A nanobody against a Vagococcus DUF2922 domain-containing protein

The surface covered by this nanobody ran from one side of a helix, across neighboring strands, to loops bearing several acidic residues. It belonged to a DUF2922 domain-containing protein from Vagococcus. All the structures and effects on binding described here came from computation rather than measurement.

Target sequence: MKQLRLVFSNSEDKQTTFRQNLCQEDLPREVIEAAMTVISDSHLFVKDGIDLYATPKAAYYTETIVTPIFGDTTI

Starting nanobody: DVQLVESGGGVVQPGGSLRLSCVASGYTSSIHTIGWYRQAPGKEREKVAHINSGGHEYYADSAKGRFTISRDESKNTVYLQMNSLRPEDTAAYYCRAERAFGDEEYWGQGTLVTVSS

In silico complex, binder last:
Amino acid sequence: MKQLRLVFSNSEDKQTTFRQNLCQEDLPREVIEAAMTVISDSHLFVKDGIDLYATPKAAYYTETIVTPIFGDTTI
Amino acid sequence: DVQLVESGGGVVQPGGSLRLSCVASGYTSSIHTIGWYRQAPGKEREKVAHINSGGHEYYADSAKGRFTISRDESKNTVYLQMNSLRPEDTAAYYCRAERAFGDEEYWGQGTLVTVSS
């Protein structure tokens, strides 16, 4: 399963990560940047006075590859 | 390729007010977050406030209720209005700018604020 990870700096200058699963195809860079800008420019993600996603920093995909040796590994 | 120049520091009595300015010049596109930090002698630099491109303001506990950050986009300038100043607010004040979508950050030279009776 491929996950999209969006990395932000929070309002205390610490790294935070927004995670989203993707099912089919990679998004273009421009779409990812636009989504991160919407997230960072909103006031919706405040916890204990801290804006979790204040400044967009980076984005990447992660993928886990399972190579079966024997038996059914799907569940 | 971004330069930040702070101004507005000075000597003020307790209870007084100052307004700091941070003027950004150069390649300012994609600057996303601008903030104020301060460092008193013998202390670590600490965040005071910031404003992001969406206009969301953050204040450290030491600044809440006394300091106000604001932005004039037409002048590429960010202000810190400091009211009800206390001797413990004495520090060098620095402007910091961050770009979105990378690790680039820029610092100004600092402006000195002294609060003494």

Residues were numbered sequentially along each chain, not by an antibody scheme. Every substitution was made in the binder, and each variant was compared with the baseline, the best design up to that point.

The first variant combined Y58S, A100E, F101I and D103L. In CDR2, Tyr58 had rested on the target's Ser11. In CDR3, Ala100 had lain against target Pro56, Phe101 against Glu33, Met36 and Pro56, and Asp103 had grazed Lys57. The model indicated greatly impaired binding and gave no reliable pose. Removing two aromatic rings may have cost packing, but no single substitution could be blamed.

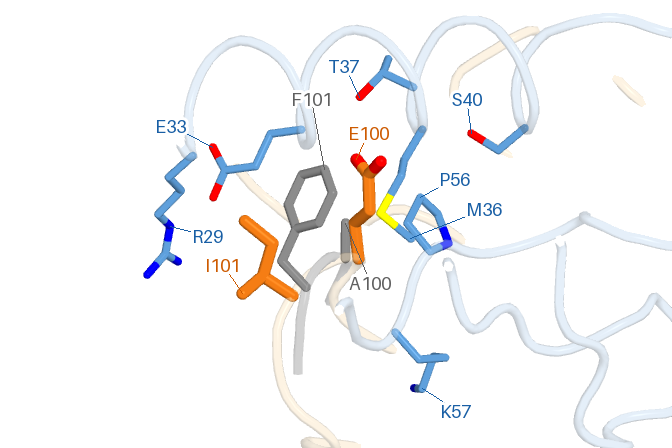
F101I and A100E on the baseline pose near target Glu33, Met36 and Pro56, with old side chains gray, new ones orange and target residues blue. In every panel, a dashed line is a polar contact in that particular model; a bond that most other predictions lack is treated as absent in the text.

Next came G54F, G55E, Y58P and R99L. The backbone of Gly54 had hydrogen-bonded to the target's Asp41, and Tyr58 had contacted Ser11, while Gly55 brushed His43 and Arg99 brushed Thr55, Pro56 and Lys57. For this set, predicted binding was far lower, with no dependable placement. Proline could have distorted the end of CDR2, and glutamate added charge near an already acidic surface.

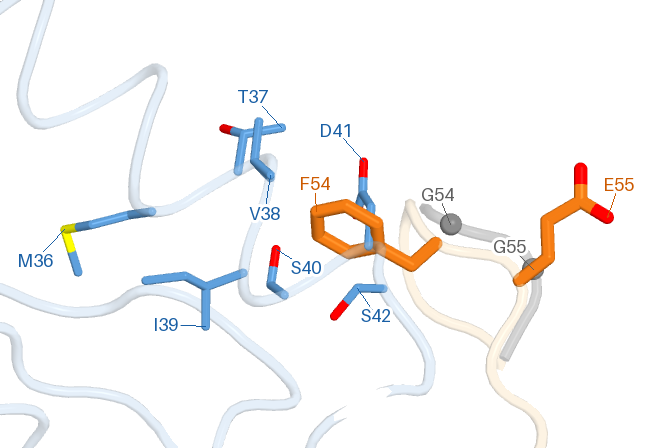
G54F and G55E laid onto the baseline pose beside target Thr37, Ser40 and Asp41.

E98S changed a CDR3 glutamate that lay against the target's Thr55 and formed a salt bridge with Lys57, although it also sat near the like-charged Asp13. Relative to the baseline, it weakened the modelled association. Serine only skimmed Lys57, and binder His32 and Asn52 lost hydrogen bonds, while Tyr58 and Arg99 gained them. The side chain was probably too short to cover Thr55.

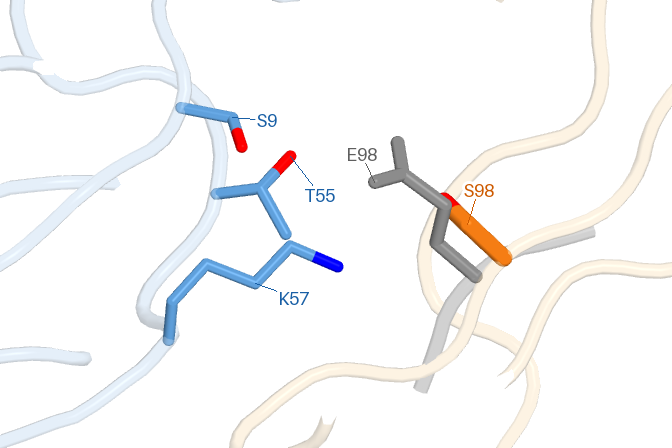
E98S with target Ser9, Thr55 and Lys57.

G55L, Y58M, E98Q and F101Y were introduced together. Gly55 had been close to the target's His43, Tyr58 to Ser11, Glu98 to Thr55 and Lys57, and Phe101 to Glu33, Met36 and Pro56. This variant was predicted to bind much less tightly than the baseline. No trustworthy complex emerged, so the effects could not be separated.

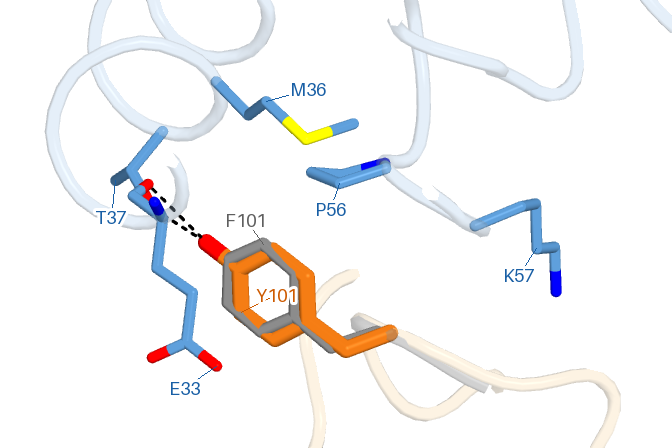
F101Y with target Glu33, Met36, Thr37 and Pro56.

R96K exchanged one basic residue for another at the base of CDR3, where arginine formed a salt bridge with the target's Asp13. The model showed essentially unaltered binding. Lysine kept the bridge, though binder Gly102 lost a hydrogen bond to target Lys57. Positive charge seemed to matter more here than the group carrying it.

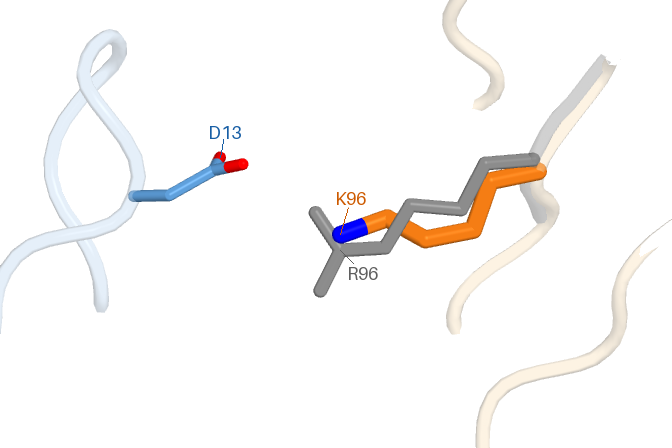
R96K beside target Asp13.

Another variant carried H32M, H56R and G102D. His32, in CDR1, had hydrogen-bonded to the target's Ser40 and contacted Thr55 and Pro56. His56 had lain against His43 and bonded to Asp51, and the Gly102 backbone had paired with Lys57. For this combination, computed binding was far lower, and the pose was uncertain. Disturbing all three binder loops at once may have left too little to hold it in place.

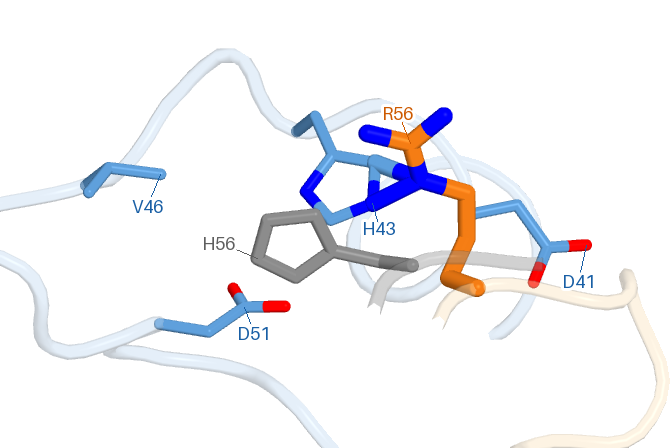
H56R among target Asp41, His43, Val46 and Asp51.

G55K put a long, charged side chain on a CDR2 residue that only grazed the target's His43. Relative to the baseline, it left the predicted association about the same. The lysine found no lasting partner, and binder Gly102 again lost a hydrogen bond to target Lys57. The new side chain probably faced solvent.

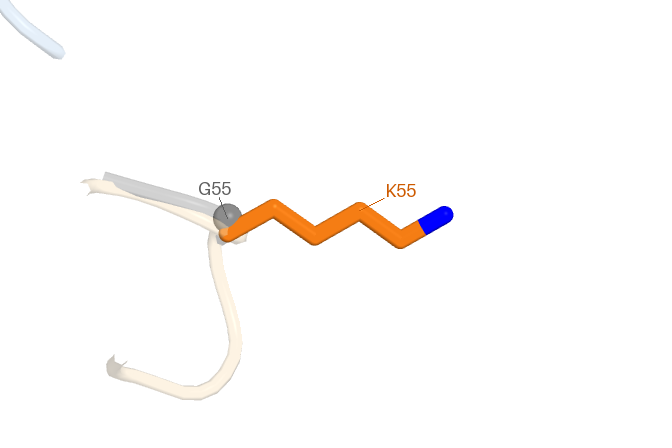
G55K, with no target residue near enough to be drawn.

F101Y was then made alone. The phenylalanine ring had nestled against the target's Glu33, Met36 and Pro56, with a backbone hydrogen bond to Pro56. The variant was predicted to bind less tightly than the baseline. Tyrosine nevertheless kept those contacts and added hydrogen bonds to Thr37 and the Glu33 backbone. The contacts did not explain the loss, although stripping water from a hydroxyl can cost more than its new bonds repay.

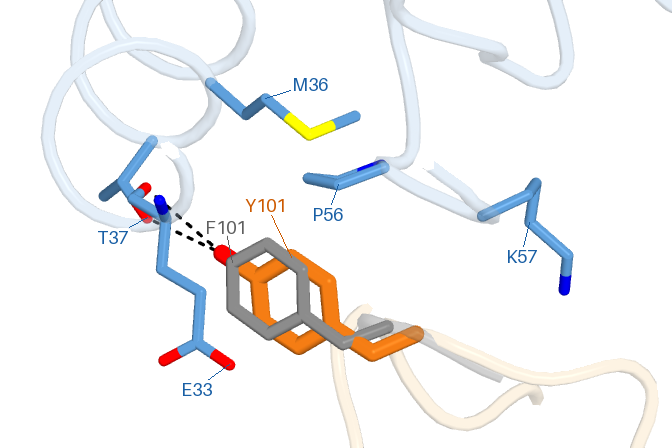
F101Y against target Glu33, Met36, Thr37 and Pro56.

G102S altered the adjacent glycine, which hydrogen-bonded through its backbone to the target's Lys57. The model indicated improved binding, and the variant became the baseline. Serine made the same bonds, while binder Ala100 lost its packing against target Pro56, so the contacts offered no explanation. A small side chain may have steadied the loop, since glycine allows unusual backbone freedom.

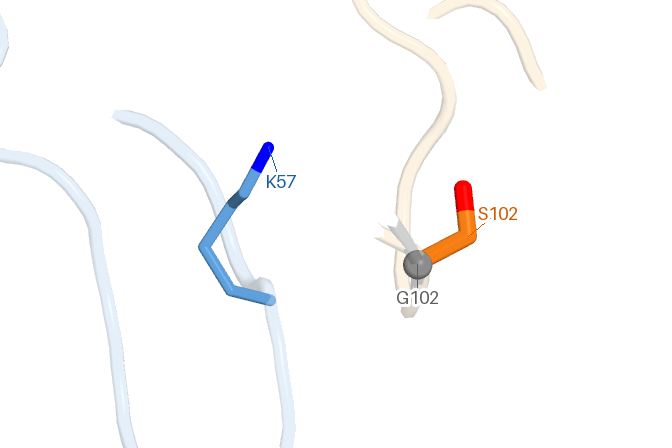
G102S beside target Lys57.

S53Y, G54K and D103Y followed. Ser53 and the Gly54 backbone had both hydrogen-bonded to the target's Asp41, while Asp103 made only glancing contact with Lys57. For this trio, predicted binding was higher, and all three were carried forward. Tyr53 still bonded to Asp41, Lys54 formed a salt bridge with it, and Tyr103 settled against Lys57 and Ala58. Elsewhere, binder Tyr58 gained a hydrogen bond to target Glu12 and Arg99 one to Lys57, while His32, Thr33 and Asn52 lost bonds. Charge pairing and added aromatic packing plausibly outweighed those losses, though their shares were unknown.

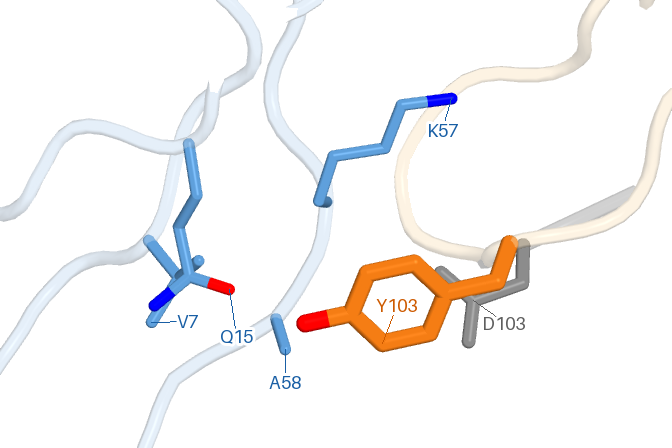
D103Y with target Val7, Gln15, Lys57 and Ala58.

The next variant contained N52D, E98L and R99F. Asn52 now only brushed the target's His43, Glu98 still engaged Thr55 and Lys57, and the Arg99 backbone bonded to Lys57. Relative to the baseline, these substitutions greatly weakened the modelled association. With no reliable pose, the cause remained unclear, although two adjacent hydrophobic replacements might have reshaped CDR3.

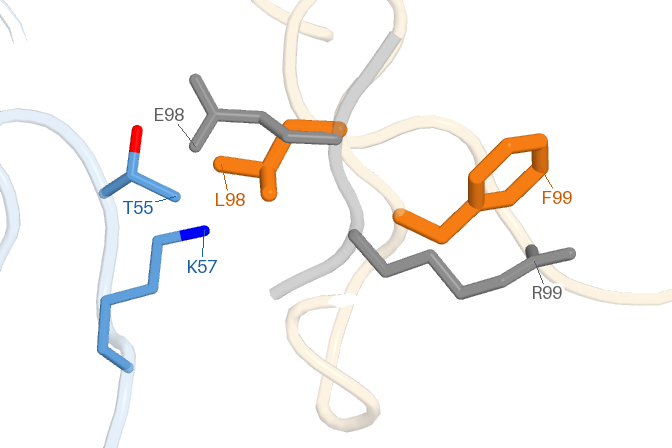
E98L and R99F laid onto the baseline pose near target Thr55 and Lys57.

H32N, K54N, H56L and F101Y were combined next. His32 had contacted the target's Thr55 and Pro56, Lys54 had paired with Asp41, His56 had leaned on His43, and Phe101 had covered Glu33, Met36 and Pro56. This variant was expected to bind far less tightly and could not be placed with confidence. It gave up a salt bridge and included a tyrosine already unfavorable on its own, either of which could have contributed.

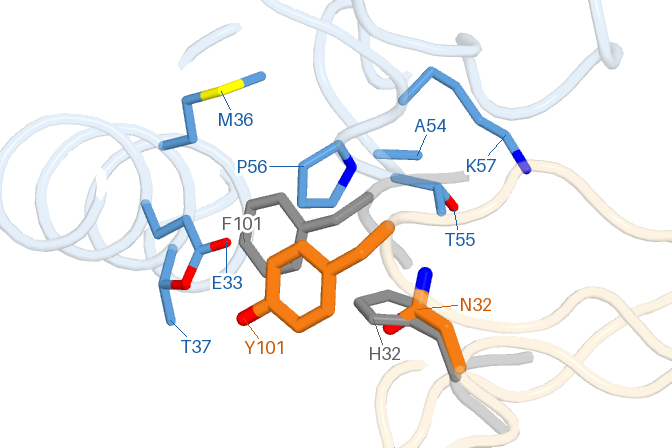
F101Y and H32N laid onto the baseline pose near target Met36, Thr55 and Pro56.

F101D, made singly, replaced the ring lying against the target's Glu33, Met36 and Pro56 with a short acid. The model indicated severely impaired binding and yielded no credible pose. Aspartate probably could not cover the nonpolar methionine and proline, and would have brought negative charge near Glu33. This pointed to Phe101 as an anchor.

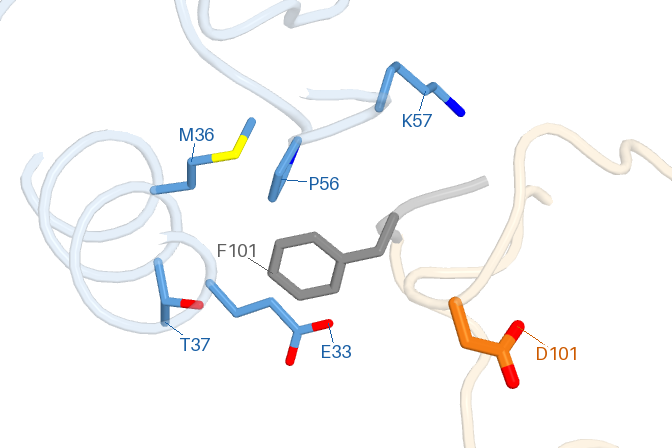
F101D laid onto the baseline pose by target Glu33, Met36 and Pro56.

R99Y, S102W and Y103G all fell in CDR3. Arg99 and Ser102 had bonded through their backbones to the target's Lys57, and Tyr103 had rested on Lys57 and Ala58. For this set, computed binding was much lower. Tyr99 kept its backbone bond and binder Glu98 gained a hydrogen bond to target Ser9, but Trp102 and Gly103 made only fleeting contacts. Losing both the backbone pairing at position 102 and the ring at 103 probably loosened the loop's hold.

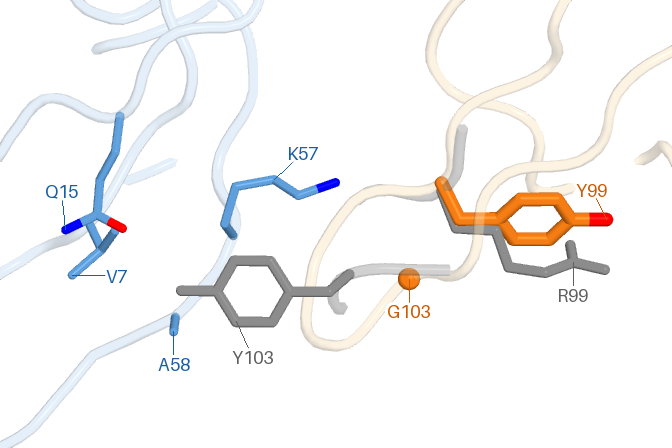
R99Y and Y103G with target Val7, Gln15, Lys57 and Ala58.

Another variant brought together N52D, H56Y, Y58W and E98W. Asn52 had grazed the target's His43 and His56 had packed against it. Tyr58 had contacted Ser11 and Glu12, and Glu98 had engaged Thr55 and Lys57 while lying near Asp13. Relative to the baseline, the set strengthened the predicted association, and all four were retained.

Asp52 hydrogen-bonded to target His43, with Tyr56 resting against the same residue. Trp58 covered Ser11 and Glu12 and bonded to Ser11 and the Gly49 backbone. Trp98 both packed against and bonded to Thr55, although binder His32 no longer packed on Pro56. Large rings able to donate hydrogen bonds seemed to suit these polar patches, and removing the repulsion from Asp13 may have offset the lost salt bridge. None of the four was tested alone.

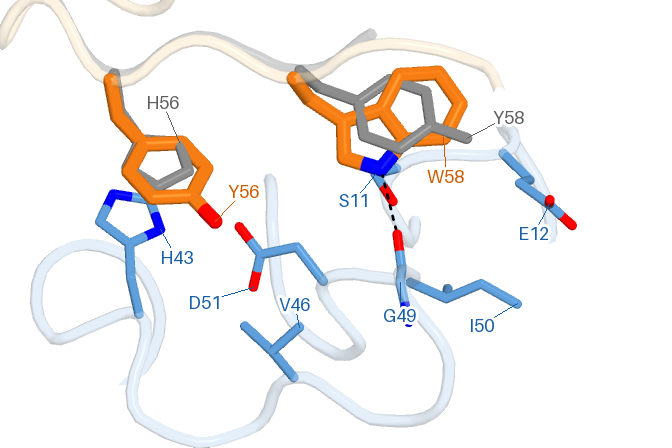
Y58W and H56Y with target Ser11, Glu12, His43 and Gly49.

Y56S, R99K, F101D and Y103R came next. Tyr56 had contacted the target's His43, Arg99 had bonded to Lys57, Phe101 had covered Glu33, Met36 and Pro56, and Tyr103 had lain on Lys57 and Ala58. The variant was predicted to bind much less tightly than the baseline. It adopted a different pose, in which none of the new residues held a consistent contact. F101D, already damaging alone, was a likely contributor.

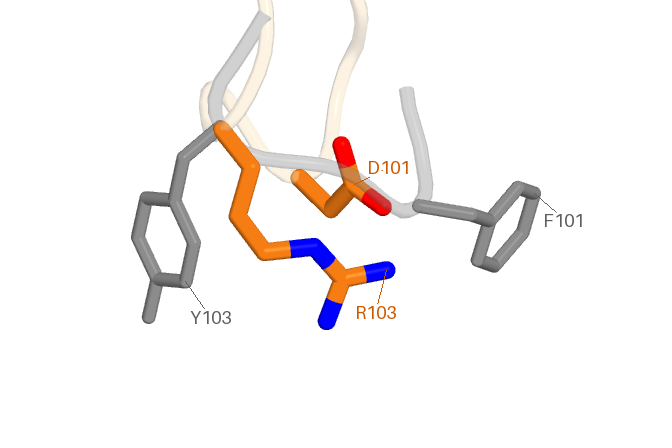
F101D and Y103R, with the old binder laid onto the new pose and no target residue near enough to be drawn.

T33Y, D52I, Y56D and R99F were made together. Thr33 had skimmed the target's Thr55, Asp52 and Tyr56 had engaged His43, and the Arg99 backbone had bonded to Lys57. The model indicated greatly impaired binding, without a dependable pose. The His43 contacts were probably disrupted, and Asp56 may have been repelled by the nearby target Asp51.

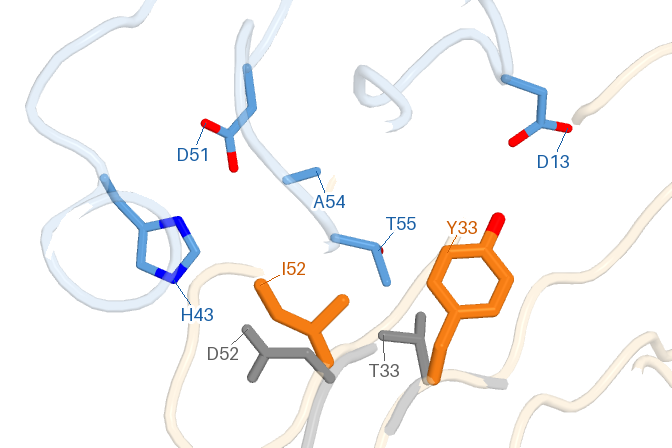
T33Y and D52I laid onto the baseline pose near target His43, Asp51 and Thr55.

The set T33I, D52A, Y56K and Y103N again changed the binder residues by the target's Thr55 and His43, along with the ring on Lys57 and Ala58. For this variant, predicted binding was far lower, and no convincing pose was found. Giving up a hydrogen-bonding side chain and two aromatic rings was a plausible cause, though no one substitution could be singled out.

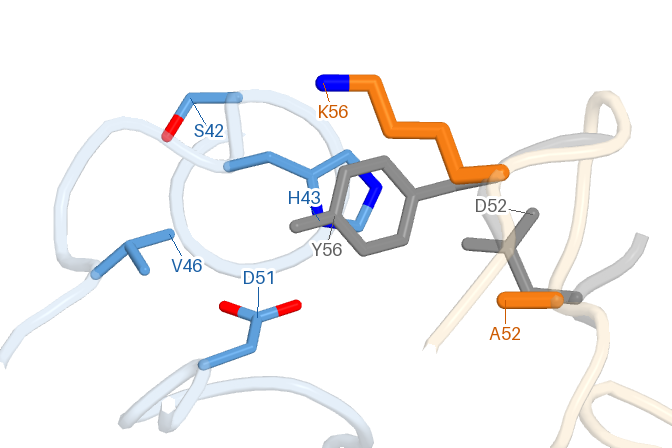
Y56K and D52A laid onto the baseline pose near target Ser42, His43, Val46 and Asp51.

The best design overall carried N52D, S53Y, G54K, H56Y, Y58W, E98W, G102S and D103Y. It was predicted to bind far better than the starting nanobody, with a confidently modelled interface.

Final nanobody: DVQLVESGGGVVQPGGSLRLSCVASGYTSSIHTIGWYRQAPGKEREKVAHIDYKGYEWYADSAKGRFTISRDESKNTVYLQMNSLRPEDTAAYYCRAWRAFSYEEYWGQGTLVTVSS

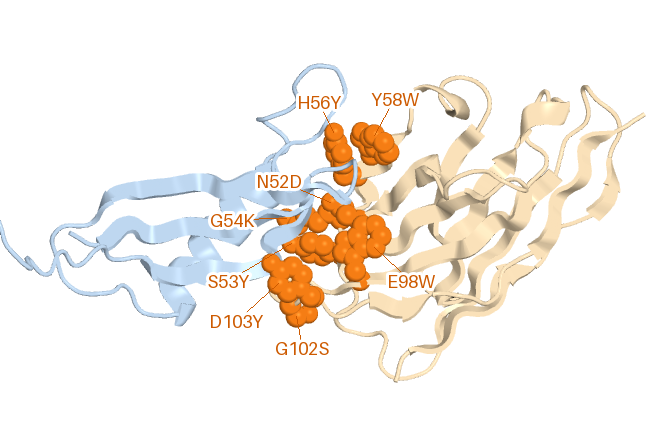
The final complex, with the target pale blue, the binder pale orange and side chains that differ from the start as orange spheres.

For this target, the predictions favored a nonpolar ring at binder position 101, where phenylalanine covered the target's Met36 and Pro56, followed by a small serine at 102 whose backbone paired with Lys57. They were also consistent with positive charge facing the target's aspartates: Lys54 at Asp41, and arginine or lysine at 96 beside Asp13, which the unvaried framework residues Tyr37 and Lys47 also engaged. Aromatic residues at 53, 56, 58, 98 and 103 covered target Asp41, His43, Ser11, Thr55 and Lys57 respectively, and Asp52 bonded to His43, although these were supported only as groups.

The predictions argued against an acid or even an added hydroxyl at 101, against shrinking 98 to serine, and against combinations that stripped rings or backbone pairing from the interface. Lysine at 55, with no partner to reach, brought no predicted gain.